Designing a minibinder for a PadR-family protein

How can a small protein grip a surface that is partly oily and partly charged? The site here is mostly helix, with a short loop, and it mixes methionine, leucine and alanine with glutamine and positively charged arginine. Covering nonpolar groups is generally favorable, but polar groups cut off from water need new partners.

The target is a PadR C-terminal domain-containing transcription regulator from Chloroflexota, possibly just one domain of it. All structures and binding effects here are inferred by computation, not observed.

Target sequence: METATQIYTTQEVLTSLGYPDPLVAARQQARMILLGRMAHYQAALRRLENRWKCTLDDMRARYTAEGDEDFAADDDFLEWQWYADAMRIVENQLAVLAKS

Starting minibinder, 68 residues: NSNLKISLDEFIAFVKETFKSFFGDDDEDIEEEAEEVAKLLYKFAEEEGITTETLLAFSIITVAALKQ

Structure prediction before any mutation:
């Protein structure tokens, strides 16, 4: 009886790793994934700011005033907006997960 | 945090190698991004009291998630 082969459940393995509540582990990993995404988005935004030597707001004002004559700028403007929006979303997600 | 058995510089090297594994090493911007990711993750681990073993394992998953 006491000599039976030890069989580990998932819960026993997680507990031995310091995660007796698997939701804590999932939240930590999710927070780390979001931090990685945040750094990726920050790097992309910095590259766009360096390439155009202006802010996103400056770029937006240019398009409302002058129209759309540079298709490379059009692609970068769309990408810039996507990363700025993605940053806002990640910041909100991190705030939600920090409250656990 | 004193619970980390790895220095920041050692962890940066680990994350850079992890980025190379998933993305290749053809782009200098990838190495700079890897360093910034590593700094954020290390600070997070210090603040949360994450063990070195967990930091390393979760960092691999974090970088893999960036590939998507």
């Amino acid at each position: 009886m006491e000599t039976a082969t030890q069989i580990y459940t998932t819960q026993e393995v997680l507990t031995s790793l310091g995660y007796p509540d698997p939701l804590v582990a999932a939240r930590q990993q999710a927070r780390m994934i979001l931090l990685g995404r945040m750094a990726h988005y920050q790097a992309a935004l910095r590259r766009l700011e360096n390439r155009w030597k202006c802010t996103l707001d400056d770029m937006r004002a240019r398009y409302t005033a002058e129209g759309d004559e540079d298709f490379a700028a059009d692609d970068d403007f769309l990408e810039w907006q996507w990363y700025a929006d993605a940053m806002r979303i990640v910041e909100n997600q991190l705030a939600v997960l920090a409250k656990s | 945090n004193s619970n980390l058995k790895i220095s920041l510089d050692e962890f940066i090297a680990f994350v850079k190698e992890t980025f190379k594994s998933f993305f290749g090493d053809d782009d200098e911007d990838i190495e700079e991004e890897a360093e910034e990711v590593a700094k954020l993750l290390y600070k997070f681990a210090e603040e949360e009291g994450i063990t070195t073993e967990t930091l390393l394992a979760f960092s691999i998953i974090t970088v893999a998630a960036l590939k998507q």

The binder presents its second and third helices and the loop between them. Each step modifies the running best, initially the starting design. Residues belong to the binder unless assigned to the target.

After F58→L, does binding to the target go down? Prediction: yes, it goes down. F58, in helix 3, rests against target Y19, Q29 and M32, and also makes a backbone-mediated hydrogen bond with that glutamine. The leucine variant cannot be placed reliably. A smaller side chain may cover too little surface in this setting, and phenylalanine stays.

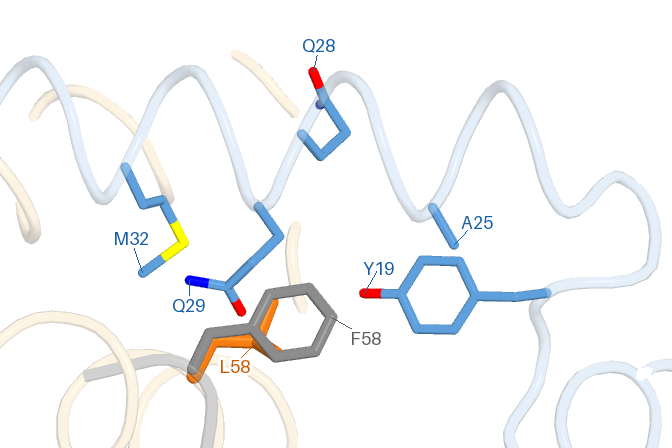
F58→L beside target Y19, Q29 and M32, with the old side chain gray, the new one orange and target residues blue. The close-ups each come from a single predicted structure, whose polar contacts are dashed; the text counts only contacts that most of the models share.

Does T54→Q weaken binding? Prediction: no, binding looks unaffected. T54, in helix 3, touches target Y19. The longer glutamine keeps that contact and reaches the backbone of target L17 with a hydrogen bond. An exposed hydrogen bond often just replaces one to water, which may be why nothing is gained. The replacement is not kept.

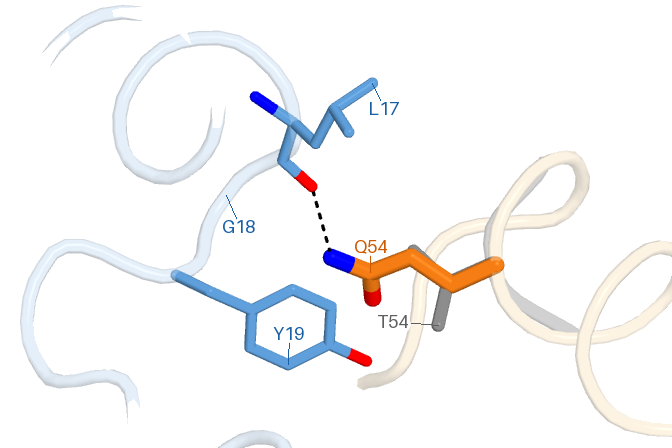
T54→Q with target L17, G18 and Y19.

Is this a worse binder after E36→I/T54→Q/F58→L than the running best? Prediction: no, it binds better, and all three replacements carry forward. In helix 2, E36 only grazes target A39 and R46, whereas isoleucine settles against target A39 and A43, small nonpolar residues that suit a hydrocarbon neighbor. Q54 again bonds to the target's L17 backbone, and L58 now reproduces the contacts of phenylalanine. Nearby, L41 gains target L35 and L66 gains target G36, while V37 leaves target G36 and I50 draws back from target Q28.

It is tempting to credit I36, but it is never tested alone, so the gain belongs to the combination. Notice that a replacement unfavorable by itself can be part of an improvement.

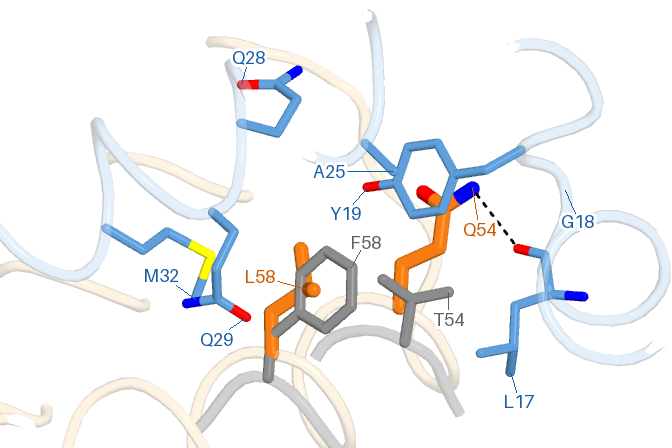
F58→L and T54→Q with target L17, Y19, Q29 and M32.

Would the L58→W variant be a stronger or a weaker candidate for binding? Prediction: much weaker, it seems. L58 sits among target Y19, Q29 and M32, and with tryptophan no dependable complex emerges. The double ring is probably too large for a space that can take leucine or phenylalanine. L58 stays.

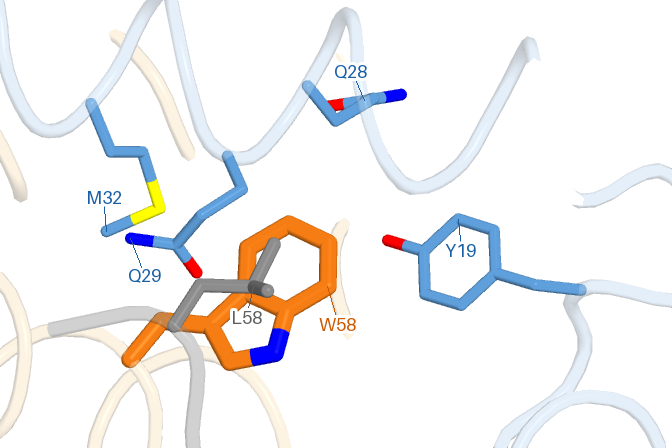
L58→W with target Y19, Q28, Q29 and M32.

After L41→M, does binding drop? Prediction: yes, sharply. L41, in helix 2, meets the nonpolar target residues M32 and L35. Methionine is also nonpolar, yet the variant's position on the target becomes uncertain. Its slender, flexible chain may fill the space less firmly, and the replacement is dropped.

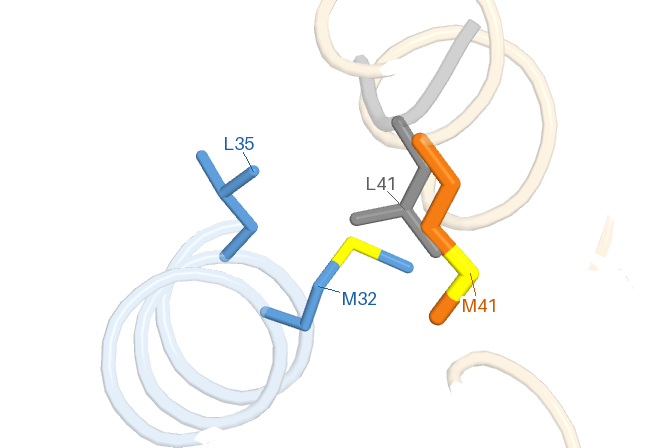
L41→M with target M32 and L35.

Does E48→A weaken binding? Prediction: yes, greatly. E48, in helix 2, forms a salt bridge with target R31. Alanine has neither the charge nor the reach for it, and the model finds no convincing arrangement. The charge pair may help hold the helix in register, and glutamate is retained.

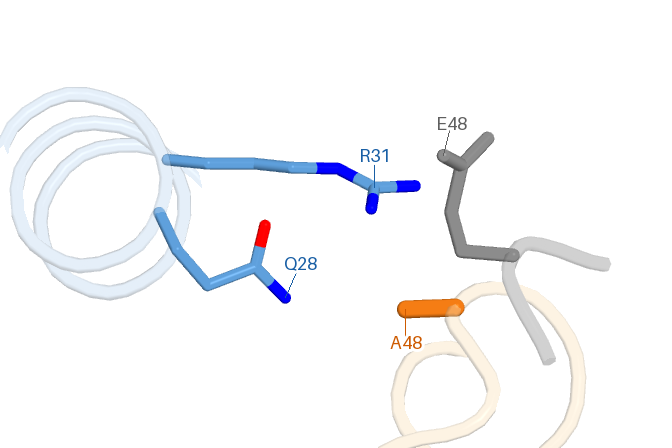
E48→A with target Q28 and R31.

Does the design bind worse after E48→S than the running best does? Prediction: yes, far worse. Serine is polar, but it is short and neutral, and again the binder has no reliable placement. Together with alanine, this suggests that target R31 needs a negative charge that can reach it. E48 stays.

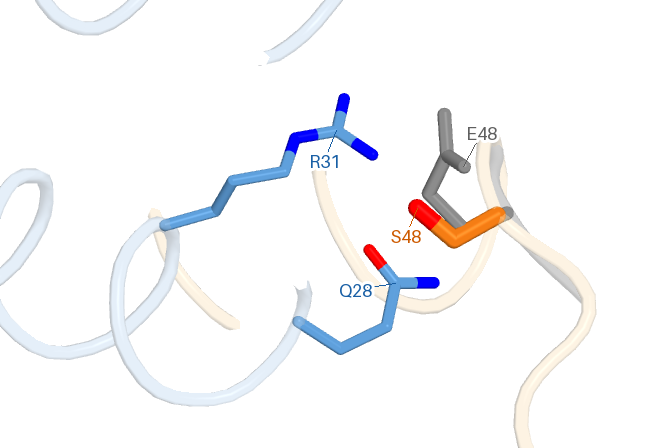
E48→S with target Q28 and R31.

Would I50→A make a stronger or a weaker candidate? Prediction: a much weaker one, it seems. I50, in the connecting loop, only brushes target Y19, Q28 and M32, yet with alanine the complex is poorly defined. Such light contacts do not explain the loss; isoleucine may also support the binder's own loop. The variant is set aside.

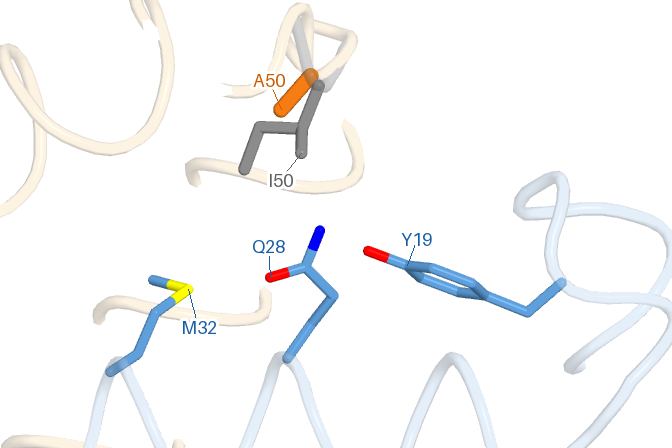
I50→A, laid onto the earlier design's pose, with target Y19, Q28 and M32.

After I50→M, does binding go down? Prediction: no, it goes up instead, and this becomes the running best. Where isoleucine is at the edge of contact, methionine lies against target Q28 and M32, and F44 also picks up target Q28. A longer, unbranched chain probably closes a gap between the loop and the target helix.

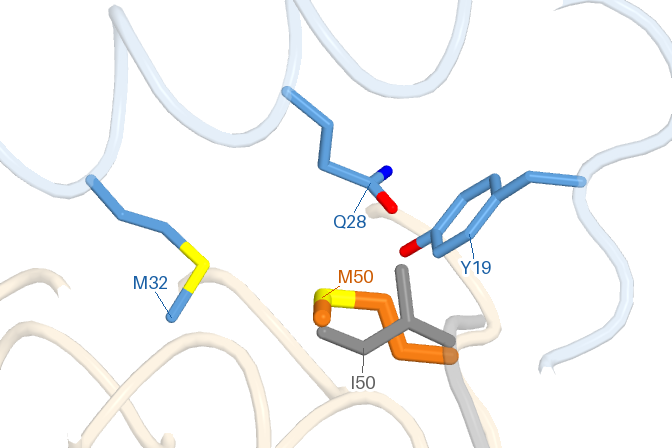
I50→M with target Y19, Q28 and M32.

Does L41→A weaken binding? Prediction: yes, severely. A methyl group is unlikely to span the distance that leucine covers to target M32 and L35, and the variant has no trustworthy fit. An unfilled space in a nonpolar patch is a plausible cause. Leucine remains.

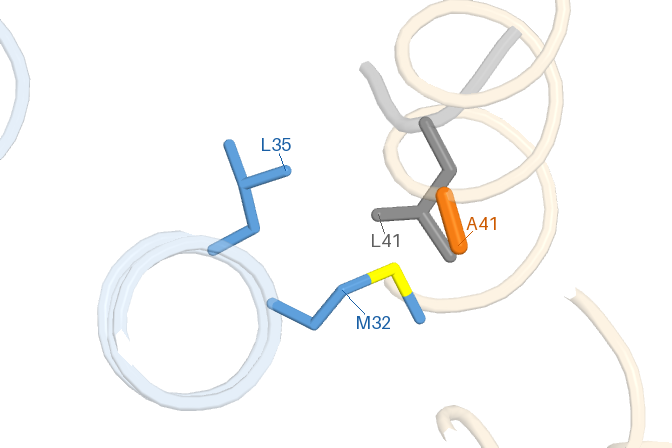
L41→A with target M32 and L35.

Is the binder worse after E32→R/L55→I/A57→E than the running best? Prediction: yes, much worse. E32, in helix 2, has a salt bridge with target R46, while in helix 3 L55 skims target M32 and A57 skims target L17. The variant cannot be positioned with confidence. Facing arginine with arginine could cause repulsion, but the added branching at 55 or charge at 57 could also matter. None is kept.

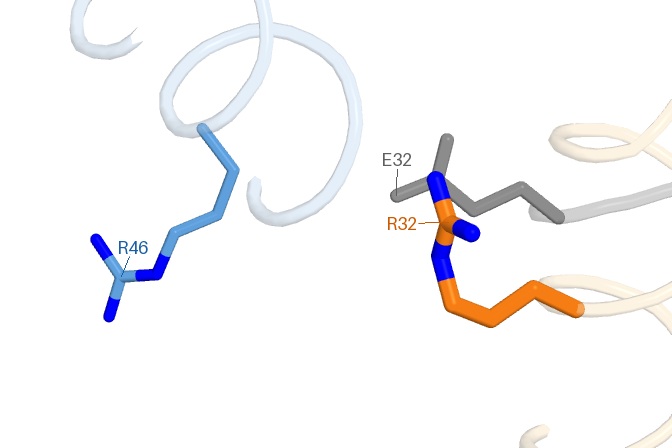
E32→R with target R46.

Would the D29→V variant be stronger or weaker? Prediction: neither; it seems equivalent. D29, in helix 2, is only just within reach of target R47. Valine makes closer contact with that arginine but gives up the negative charge, and L41 loses target L35. These effects may cancel, and aspartate stays.

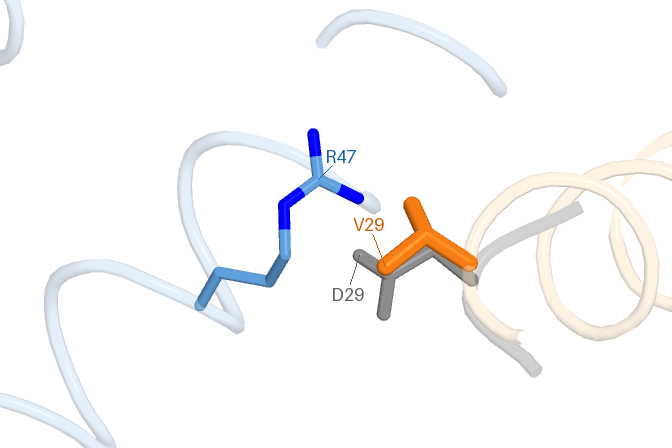
D29→V with target R47.

After L41→F, does binding fall? Prediction: no, it stays level. The ring keeps leucine's contacts with target M32 and L35 and adds target G36, while T62 gains target I33. However, M50 loses target M32, and L58 loses both target Y19 and its backbone hydrogen bond with target Q29. The extra bulk seems to redistribute contact. Position 41 apparently accepts a broad or branched nonpolar group more readily than a thin or tiny one. L41 is retained.

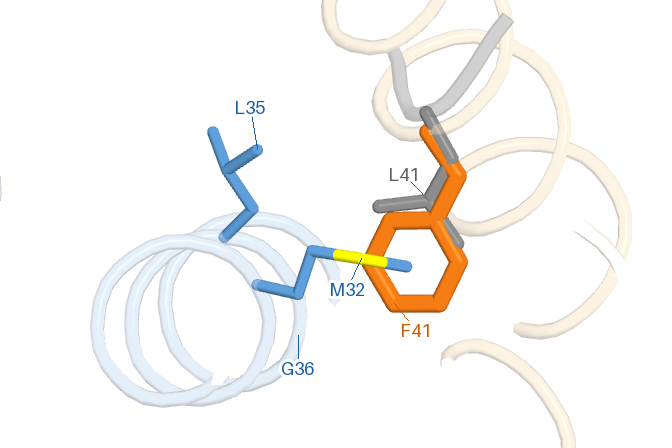
L41→F with target M32, L35 and G36.

Does V37→G/Q54→D/L58→I weaken binding? Prediction: yes, by a wide margin. V37, in helix 2, touches target A39; Q54 meets target L17 and Y19; and L58 contacts target Y19, Q28, Q29 and M32. No credible complex results from replacing them. Glycine can loosen a helix, aspartate cannot donate glutamine's hydrogen bond, and isoleucine branches closer to the backbone. Any of these could contribute, and all are discarded.

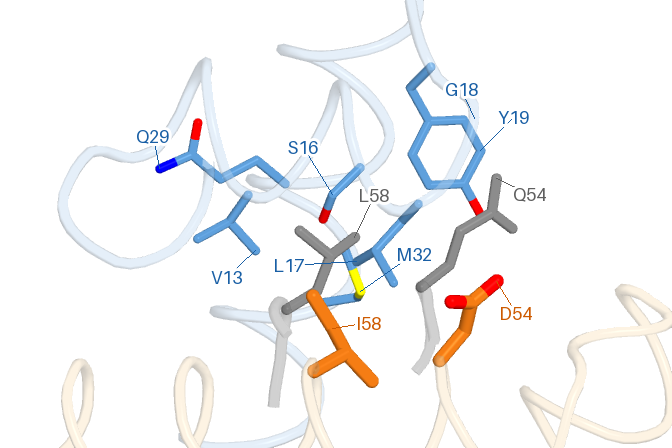
L58→I and Q54→D with target L17, Y19, Q29 and M32.

Is this a poorer binder after M50→Y than the running best? Prediction: yes, far poorer. M50 fits against target Q28 and M32, whereas tyrosine leaves the binding arrangement unresolved. A rigid ring with a hydroxyl may not fit where methionine can bend. Given the loss with alanine, the loop seems to need a nonpolar side chain of intermediate bulk. M50 stays.

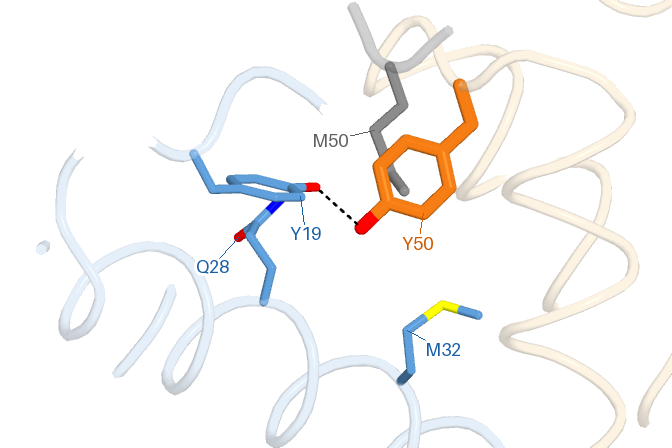
M50→Y with target Y19, Q28 and M32.

Would F44→V/E48→K/I61→F give a stronger or a weaker candidate? Prediction: much weaker, it seems. F44, in helix 2, covers target Q28, R31, M32 and L35. E48 pairs with target R31 and hydrogen-bonds to target Q28, and I61, in helix 3, leans on target Q29. The variant has no settled position. Reversing the charge at 48 is a likely problem given the earlier steps, but shrinking 44 and enlarging 61 cannot be separated from it. Nothing carries forward.

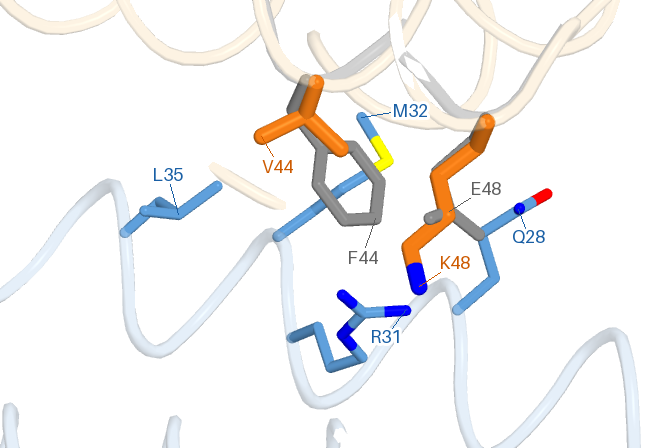
F44→V and E48→K, laid onto the earlier design's pose, with target Q28, R31, M32 and L35.

After V37→F, does binding go down? Prediction: no, it goes up, and the replacement joins the running best. Valine reaches only target A39, while phenylalanine spreads across target L35, G36 and A39. Glycine has no side chain, so it probably leaves a shallow hollow that a ring can cover. I36 also gains target Q42 and R46, and T62 gains target I33. The computed advantage comes despite M50 losing target M32 and L58 losing its contact and hydrogen bond with target Q29.

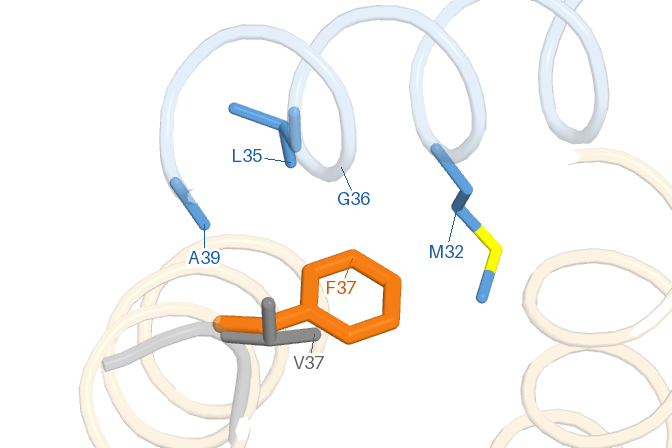
V37→F with target M32, L35, G36 and A39.

Does A57→E/S59→K/A65→L weaken binding? Prediction: yes, heavily. All three lie in helix 3, where A57 touches target L17, S59 comes faintly into contact with target M32, and A65 sits against target I33. With larger side chains, the model cannot place the binder securely. Crowding, or charge beside nonpolar surface, may be responsible, but no single replacement can be blamed. The small residues stay.

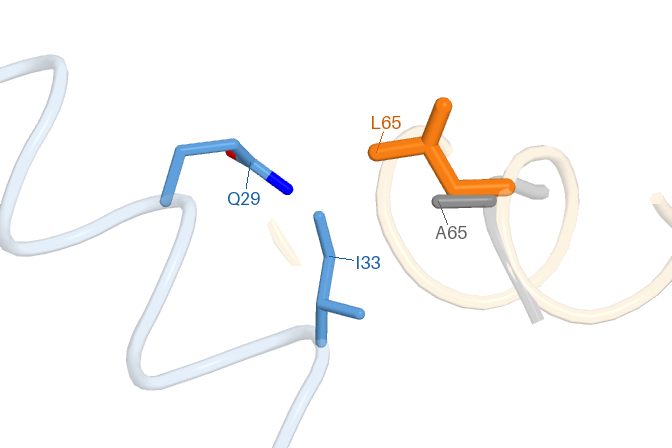
A65→L with target Q29 and I33.

Is the binder worse after E31→R than the running best? Prediction: no, it binds about the same. Neither residue at this helix 2 position makes lasting contact with the target, which probably explains why reversing the charge matters so little. The replacement is not kept.

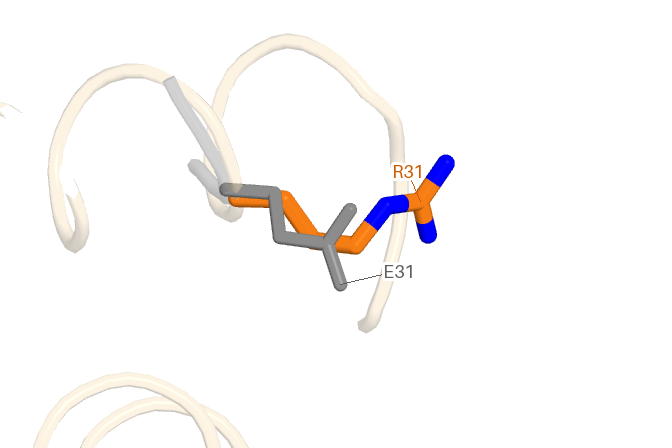
E31→R, with no target residue close enough to be drawn.

The best design overall carries E36→I/V37→F/I50→M/T54→Q/F58→L. It is predicted to bind far better than the start, and its interface is modelled with confidence.

Final sequence: NSNLKISLDEFIAFVKETFKSFFGDDDEDIEEEAEIFAKLLYKFAEEEGMTTEQLLALSIITVAALKQ

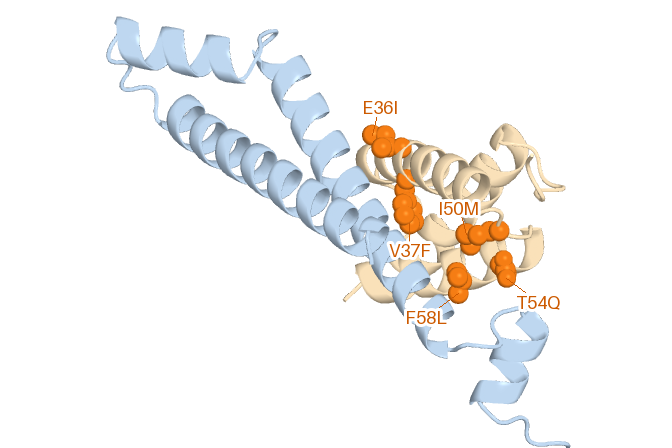
The final complex, with the target pale blue, the binder pale orange and the side chains that differ from the start as orange spheres.

So what does this target want? The predictions favor a continuous nonpolar face on helix 2, with I36, F37, L40, L41 and F44 covering the target helix from M32 and L35 to A39 and A43. Within that face, they favor an aromatic ring at 37 and leucine or phenylalanine at 41. They also favor glutamate at 48 opposite target R31, and methionine at 50 beside target Q28.

On helix 3, the favored design puts L58 against target Y19 and M32, although leucine's suitability depends on the accompanying replacements. Small A57 and A65 meet target L17 and I33, and I61 meets target Q29. Hydrogen bonds link Q54 to the target's L17 backbone, T62 to target Q29 and E33 to target H40. The first brings no predicted gain alone, and the others are untested.

The predictions argue against removing the charge at 48, against alanine or methionine at 41, against alanine or tyrosine at 50, and against tryptophan at 58. They favor matching each side chain's shape to the available space, since an added contact does not by itself improve computed binding.